# Shaping a nanobody against a Rhizobium XRE family regulator

The starting design is a nanobody (VHH) that lies against the helices of its target, an XRE family transcriptional regulator from Rhizobium, and pairs one loop with a target strand.

Target sequence: MERLEYDNIFDAMAESPAEAADLQFRADLVLTLRKLLEERKLRQAEMAEALGVSQPRISELMRGKIELFSADKLIGLLARLNVRLRPSVDADGRVVCEVVQAA

Starting nanobody: QVQLQESGGGSVQAGGSLKLSCAASGRDLHLLTVGWFRQAPGQDREFVATIKVGGGTNYADSVKGRFTISRDNAKNTGYLQMNSLKPEDTAVYYCAALRSGIRIPGTPSDYWGQGTQVTVSS

Predicted complex (target, then binder):
Amino acid sequence: MERLEYDNIFDAMAESPAEAADLQFRADLVLTLRKLLEERKLRQAEMAEALGVSQPRISELMRGKIELFSADKLIGLLARLNVRLRPSVDADGRVVCEVVQAA
Amino acid sequence: QVQLQESGGGSVQAGGSLKLSCAASGRDLHLLTVGWFRQAPGQDREFVATIKVGGGTNYADSVKGRFTISRDNAKNTGYLQMNSLKPEDTAVYYCAALRSGIRIPGTPSDYWGQGTQVTVSS
């Protein structure tokens, strides 16, 4: 029952257009970065230092301006936090990424 | 965390219209897929509609042409416009906000509202 509810949500999203898939992935990366930064309880100046970017760039990131960031850039910012993404395939055959910390 | 609150439910005669709203806490709804689901008494929860970050929409066959999903990212709110309502549309309607591609350990990948009742009488 609960598992079917969750699987139904994924089924509703299974056939995203290619252009929407890129925007979706960038949105996921931004949300991940923001969550990790917020867990560290950093102020924006400290976030800028940790990520090696200007404070205006942090403001854009925290407002979710995904059009201003490429996926490559966002993955690089995660790496500065010692965070990597591990691609995997779930039970339904979908490719997903898991957040892992670097050793 | 995202908290979702549905509103706009109520009772309406068959053929009528209702517009449901899904207000999200915070400012993150534009980064998530918004979905509407419904559950009638004695039935499993069923998919109604989704709108993705890139704007693409999907609808259940039973509602195509009658329902329109939308969102206003500035107001951090999703909507479901329901026209030509039928008694079989009677259900509790749930809003959902979904992450799809990246899993963060210990963090939910989906968020749900409490539901709003829609009743369509003949």

Numbering runs sequentially along each chain, with no antibody scheme. All structures and effects described here are a model's predictions, unverified by experiment.

The binder's CDR1 lies near target L31, R34 and G64, while CDR2 meets target M13, S16 and Q24. Framework residues cover target I9 and A12. CDR3 crosses the helix carrying target D28 and forms backbone hydrogen bonds with target C97 and V99. Each candidate is built on the running best, initially this design, and compared with it.

## K52→R

Problem: How would K52→R in CDR2 change the interaction with the target?

Solution: It likely wouldn't change it. Arginine, like lysine, is long and positively charged, and it reproduces the packing on target M13 and S16 and the hydrogen bond to S16. The starting design remains the running best.

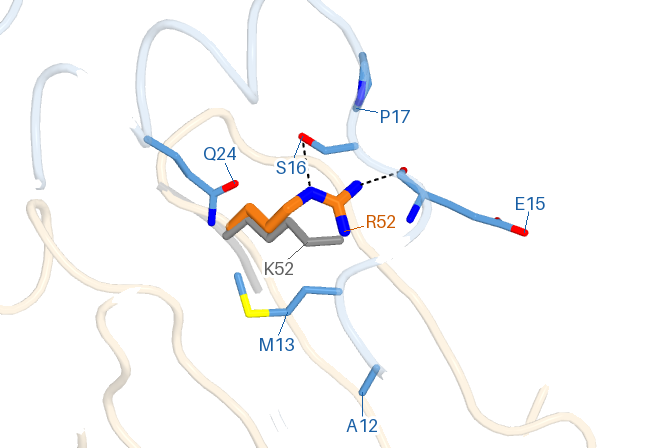
K52→R near target M13, S16 and Q24, with the old side chain in gray, the new one in orange and target residues in blue. Throughout, dashed lines are the polar contacts of just the one model drawn; only those that persist from model to model count as bonds in the text.

## L31→R

Problem: Rate L31→R in CDR1 for its predicted effect on binding.

Solution: Harmful, most likely. The binder's leucine rests against target A27, L31 and G64, and with arginine the model finds no reliable placement. This largely nonpolar patch may offer a charged group little compensation for leaving water. Leucine stays.

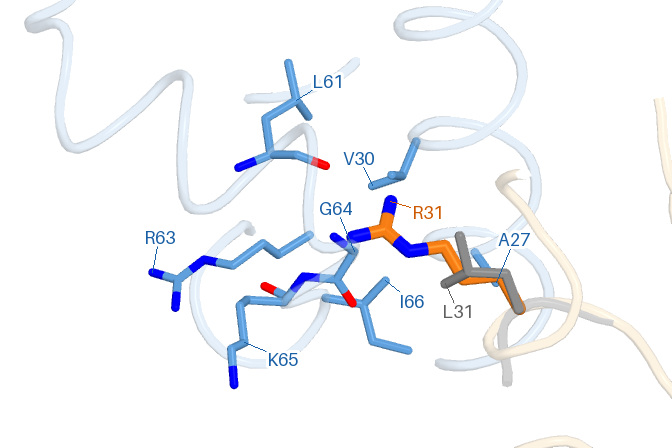
L31→R, overlaid on the earlier design's pose, near target A27, G64 and I66.

## G101→F and D110→E

Problem: Is the variant with G101→F and D110→E, both in CDR3, predicted to hold the target more tightly?

Solution: Seemingly yes, with a large predicted gain. Glycine offers only backbone hydrogen bonds, to target D28 and C97. Phenylalanine keeps these and lays its ring against target A21, Q24 and F25, while binder S100 and I102 gain backbone bonds to target D28. E110 loses the aspartate's contact with target Y6. Burial of the ring is a plausible explanation, though this pair cannot separate the two effects. Both substitutions enter the running best.

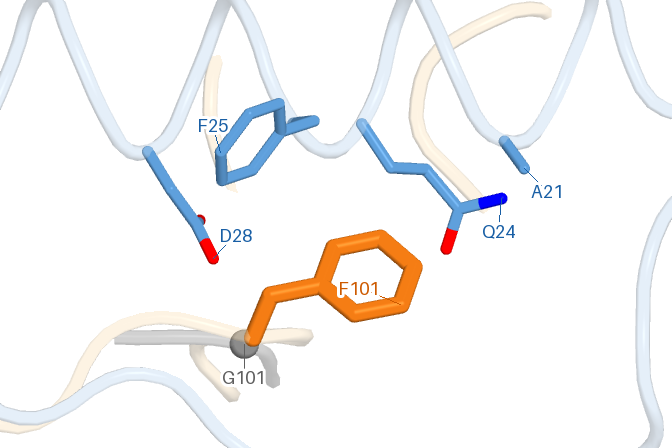
G101→F beside target A21, Q24, F25 and D28.

## F101→L and I104→G

Problem: Is the variant with F101→L and I104→G predicted to bind less well than the running best?

Solution: Yes, much weaker binding is predicted. Leucine keeps the backbone bonds but not the ring's packing. Glycine gives up the isoleucine's contacts with target T32 and K35 and only grazes V99. CDR3 thus sheds nonpolar contact in two places, either of which could matter. Neither substitution is kept.

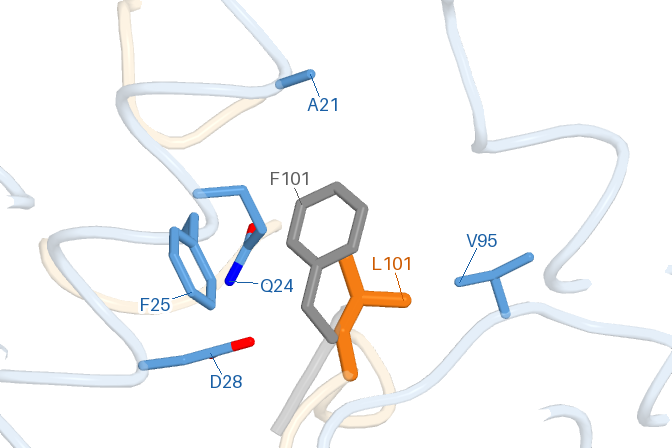
F101→L near target A21, Q24, F25 and D28.

## D28→Y and P105→Y

Problem: With D28→Y in CDR1 and P105→Y in CDR3, would the binder be expected to hold the target more firmly?

Solution: No, less firmly, the model predicts. Y28 packs against target L31, R34 and M62 and hydrogen-bonds to the M62 backbone, but forfeits the aspartate's salt bridge with R34. Y105 loses the proline's contact with target V99. The cost could lie in the missing charge pair, the loss of proline's rigidity, or both. The pair is dropped.

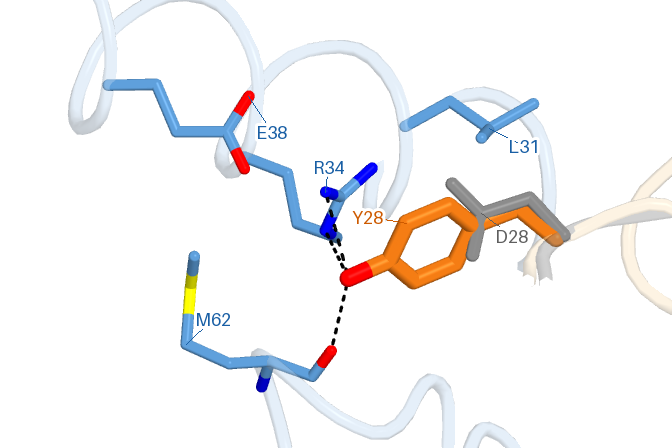
The binder's D28→Y near target L31, R34 and M62.

## K52→S

Problem: How would K52→S alter the interaction with the target?

Solution: It would probably leave it much the same. In the running best, lysine hydrogen-bonds to target S16 and leans on Q24, whereas serine only brushes Q24. Since both arginine and serine are tolerated, this side chain appears to contribute little. Lysine stays.

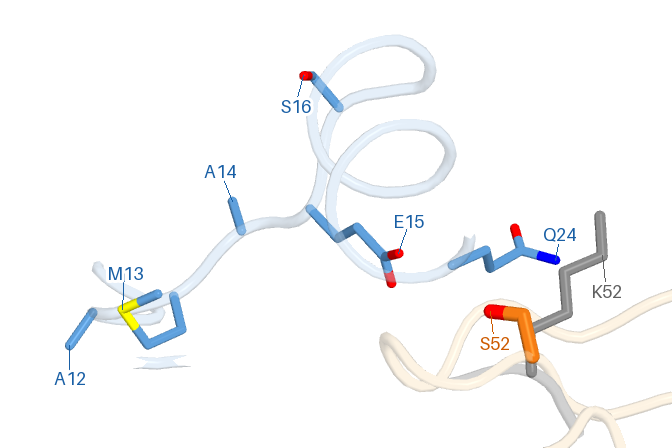
K52→S near target M13, S16 and Q24.

## L31→Y and R99→L

Problem: Rate L31→Y in CDR1 together with R99→L in CDR3 for their predicted effect on binding.

Solution: Very harmful, most likely. These replace the leucine on target A27, L31 and G64 and the arginine that hydrogen-bonds to target T32, and the model can no longer place the binder convincingly. Tyrosine may be too bulky for the leucine's niche, but its effect is not isolated. Neither substitution is kept.

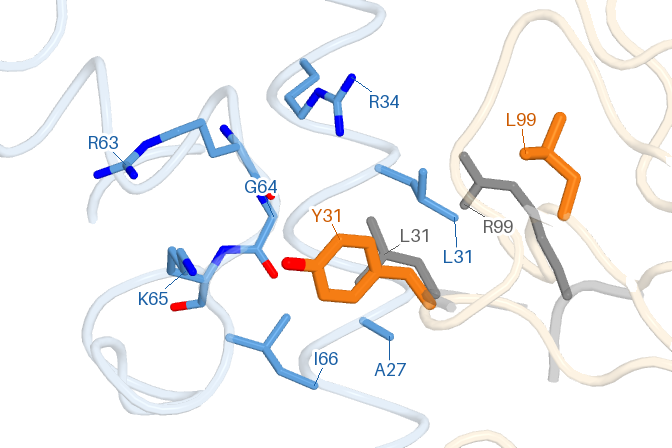
The binder's L31→Y and R99→L, overlaid on the earlier design's pose, near target A27, L31, R34 and G64.

## L98→F

Problem: Is the variant with L98→F in CDR3 predicted to hold the target more tightly?

Solution: Seemingly not; its predicted grip stays similar. Leucine makes only glancing contact with target M13. Phenylalanine reaches target L4, but the binder shifts, and its framework F37 and F47 lose their packing on target I9 and A12. The gain and losses may cancel. Leucine stays.

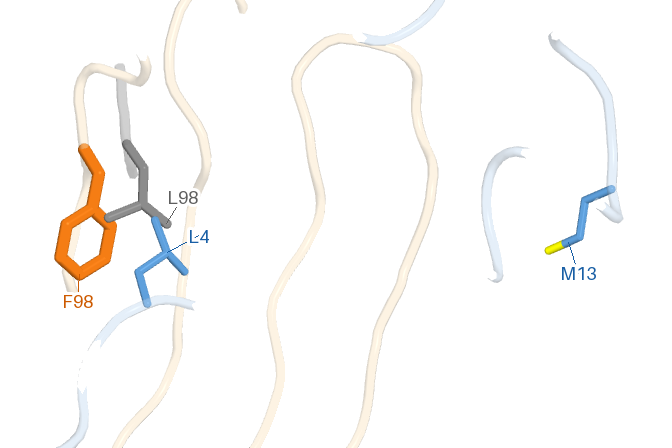
L98→F near target L4 and M13.

## F101→G and I102→V

Problem: Is the variant with F101→G and I102→V expected to bind less well than the running best?

Solution: Yes, far weaker binding is predicted. Glycine removes the ring from target A21, Q24 and F25. Valine, a carbon shorter than isoleucine, still touches target F25, D28 and L29 but no longer L85. Both positions retain their backbone bonds, which suggests that those bonds cannot make up for lost side-chain packing. The pair is dropped.

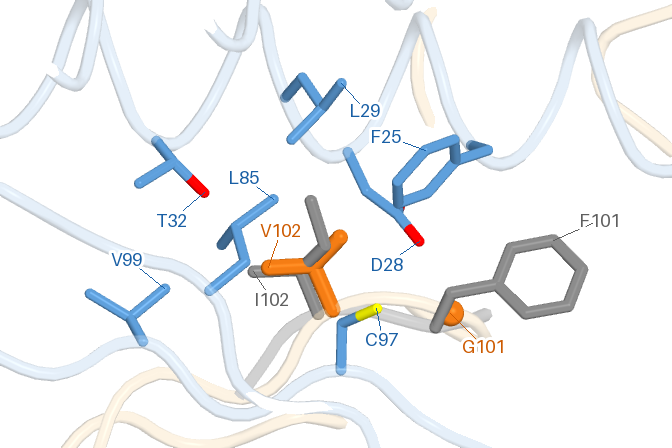
I102→V and F101→G near target F25, D28, L29 and L85.

## R103→Y

Problem: With R103→Y in CDR3, would the binder be expected to hold the target more firmly?

Solution: No, it is expected to hold less firmly. Tyrosine preserves the packing on target V96 and the backbone pairing with C97 and V99, but cannot form the arginine's salt bridge with target D90. That charge pair is the likeliest reason for the difference. Arginine stays.

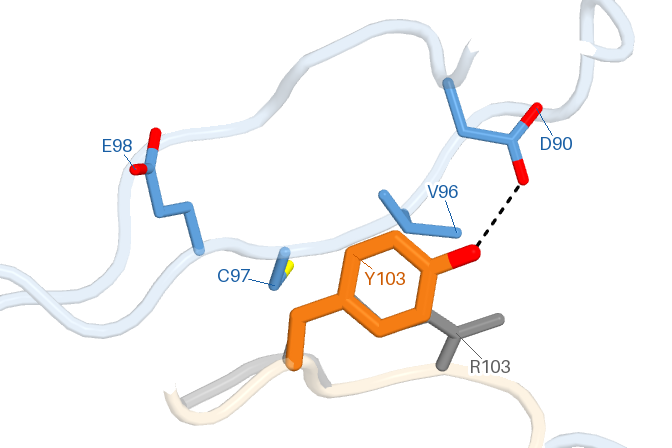
R103→Y beside target D90, V96, C97 and E98.

## I102→W and I104→N

Problem: How would I102→W with I104→N change the interaction with the target?

Solution: They would weaken it greatly, by prediction. I102 normally nestles among target F25, D28, L29 and L85, and I104 lies on target T32, K35 and V99. The variant yields no dependable arrangement. Tryptophan may overfill the first site and asparagine may be too polar for the second, but their shares are unknown. Both isoleucines stay.

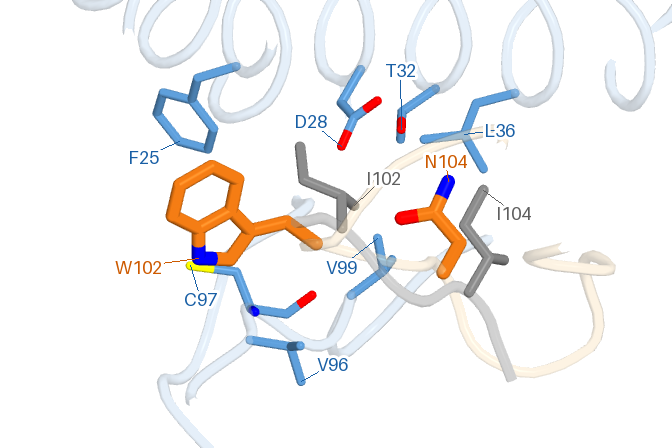
I102→W and I104→N, overlaid on the earlier design's pose, near target F25, D28, T32 and V99.

## I102→R

Problem: Rate I102→R for its predicted effect on binding.

Solution: Very harmful, most likely. This substitution alone leaves the model unsure where the binder sits. Target F25, L29 and L85 give the isoleucine hydrophobic surroundings, which would probably be a poor home for a long, charged side chain. It is not kept.

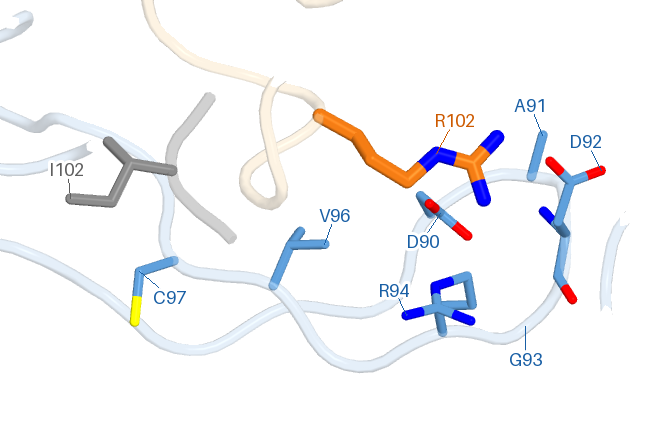
I102→R, overlaid on the earlier design's pose, near target D90, V96 and C97.

## F101→S

Problem: Is the F101→S variant predicted to hold the target more tightly?

Solution: Seemingly not; its predicted grip loosens. Serine keeps the backbone bonds and adds a hydrogen bond to target D28, but loses the packing on target A21, Q24 and F25. This single substitution shows that the phenylalanine itself matters in the model, apparently more than an extra polar bond. F101 stays.

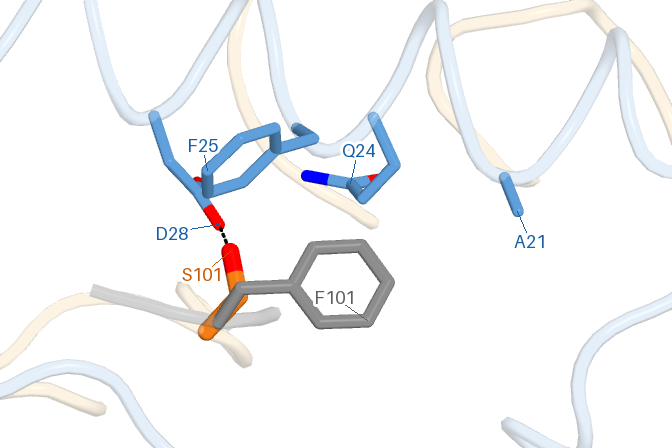
F101→S beside target A21, Q24, F25 and D28.

## R99→F

Problem: Is the R99→F variant predicted to bind less well than the running best?

Solution: No, comparable binding is expected. The arginine's hydrogen bond to target T32 gives way to ring packing on target D28 and L31. Tolerance of a hydrophobic residue here hints that L31→Y was the more damaging partner of R99→L, without proving it. Arginine stays.

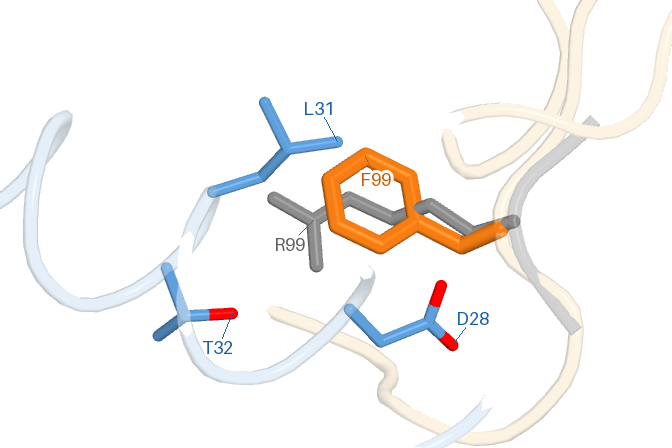
R99→F near target D28, L31 and T32.

## L98→I

Problem: With L98→I, would the binder be expected to hold the target more firmly?

Solution: No, about as firmly as before, the model predicts. Leucine only skims target M13, and its isomer makes no lasting contact with the target, so there seems to be little to lose. The running best is unchanged.

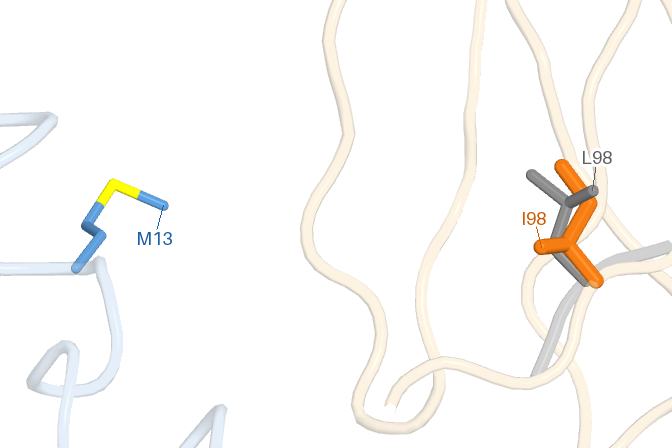
L98→I near target M13.

## F101→K

Problem: How would F101→K change the interaction with the target?

Solution: It is predicted to weaken it. Lysine lies along target Q24, F25 and D28 and keeps the backbone bonds, but misses A21 and forms no salt bridge with the acidic D28. A flexible, charged chain probably fills this site less well than a flat, nonpolar ring. F101 stays.

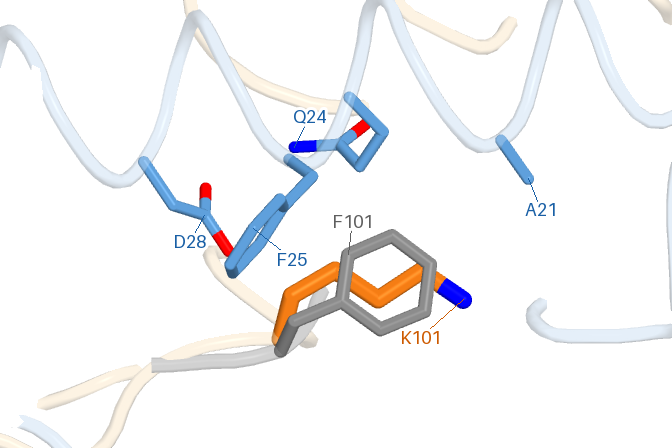
F101→K beside target A21, Q24, F25 and D28.

## R99→N

Problem: Rate R99→N for its predicted effect on binding.

Solution: Neutral, most likely. Asparagine loses the hydrogen bond to target T32 and only grazes target D28 and L31. Nearby, binder R103 gains a salt bridge with target E98 but loses its backbone bond to target V99. With charged, aromatic and small polar residues faring alike, binder position 99 looks permissive. Arginine stays.

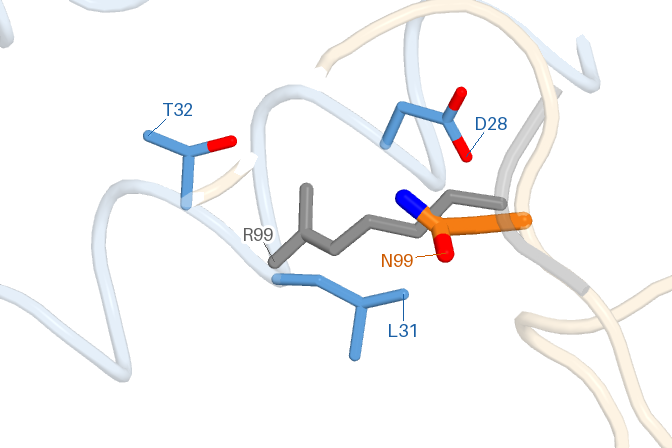
R99→N near target D28, L31 and T32.

## S100→R

Problem: Is the variant with S100→R in CDR3 predicted to hold the target more tightly?

Solution: Seemingly yes; its predicted grip improves. Arginine trades the serine's hydrogen bond to target Q24 for packing on both Q24 and F10, and keeps the backbone bond to target D28. In CDR1, binder T33 and the backbone of binder L31 gain hydrogen bonds to target Q24, while binder R99 loses its bond to target T32. No new salt bridge appears, so reach may matter more than charge. This candidate becomes the running best.

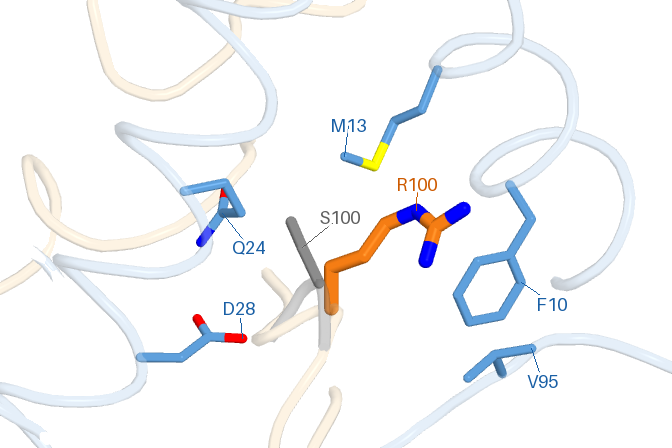
S100→R among target F10, M13, Q24 and D28.

## L98→F and R100→G

Problem: Is the variant with L98→F and R100→G expected to bind less well than the running best?

Solution: Yes, weaker binding is predicted. In the running best, L98 now packs on target I9, F10 and M13, whereas phenylalanine touches only I9. Glycine keeps the backbone bond to target D28 but loses the packing on F10 and Q24, and the binder shifts. L98→F was neutral earlier, which points toward the missing arginine, although the leucine had fewer contacts to lose then. Neither substitution is kept.

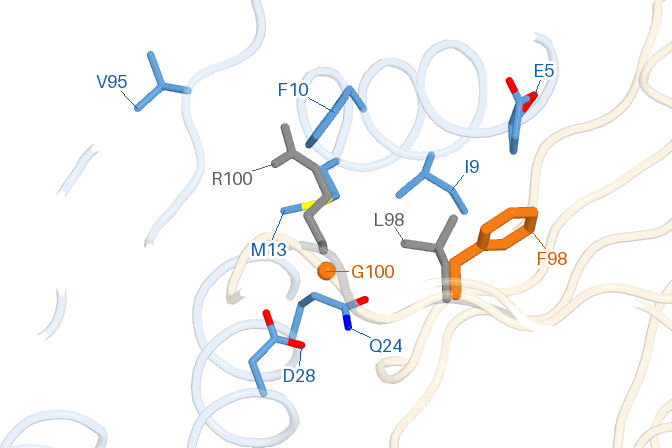
R100→G and L98→F near target I9, F10, M13 and Q24.

## The resulting design

The best design overall carries S100→R, G101→F and D110→E. Its interface is modelled with confidence, and its predicted binding is far better than that of the starting design.

Final nanobody: QVQLQESGGGSVQAGGSLKLSCAASGRDLHLLTVGWFRQAPGQDREFVATIKVGGGTNYADSVKGRFTISRDNAKNTGYLQMNSLKPEDTAVYYCAALRRFIRIPGTPSEYWGQGTQVTVSS

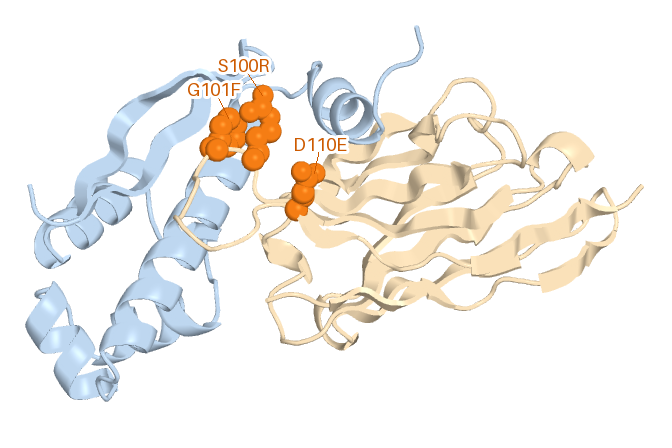
The whole final complex, with the target in pale blue, the binder in pale orange and the side chains that differ from the start as orange spheres.

## What the target wants from a binder

The predictions favor a CDR3 that pairs its backbone with target C97 and V99 while packing closely against the helix around target D28. At binder position 101 they favor phenylalanine, covering target A21, Q24 and F25, and at 102 isoleucine, among target F25, L29 and L85. They favor arginine at 100, reaching target F10 and Q24, and again at 103, pairing with target D90. In CDR1, they favor leucine at 31 against target A27, L31 and G64.

Binder I104, P105 and D28, the last with its salt bridge to target R34, seem worth keeping, though each was changed only alongside another residue. The separate contribution of E110 is unknown. Binder positions 52 and 99 appear tolerant, as did 98 before R100 arrived.

The predictions argue against putting arginine into the nonpolar sites at binder positions 31 and 102, replacing the ring at 101 with a small or charged side chain, and giving up the positive charge at 103. Extra bulk at 31 or 102 is also suspect, on the evidence of paired substitutions.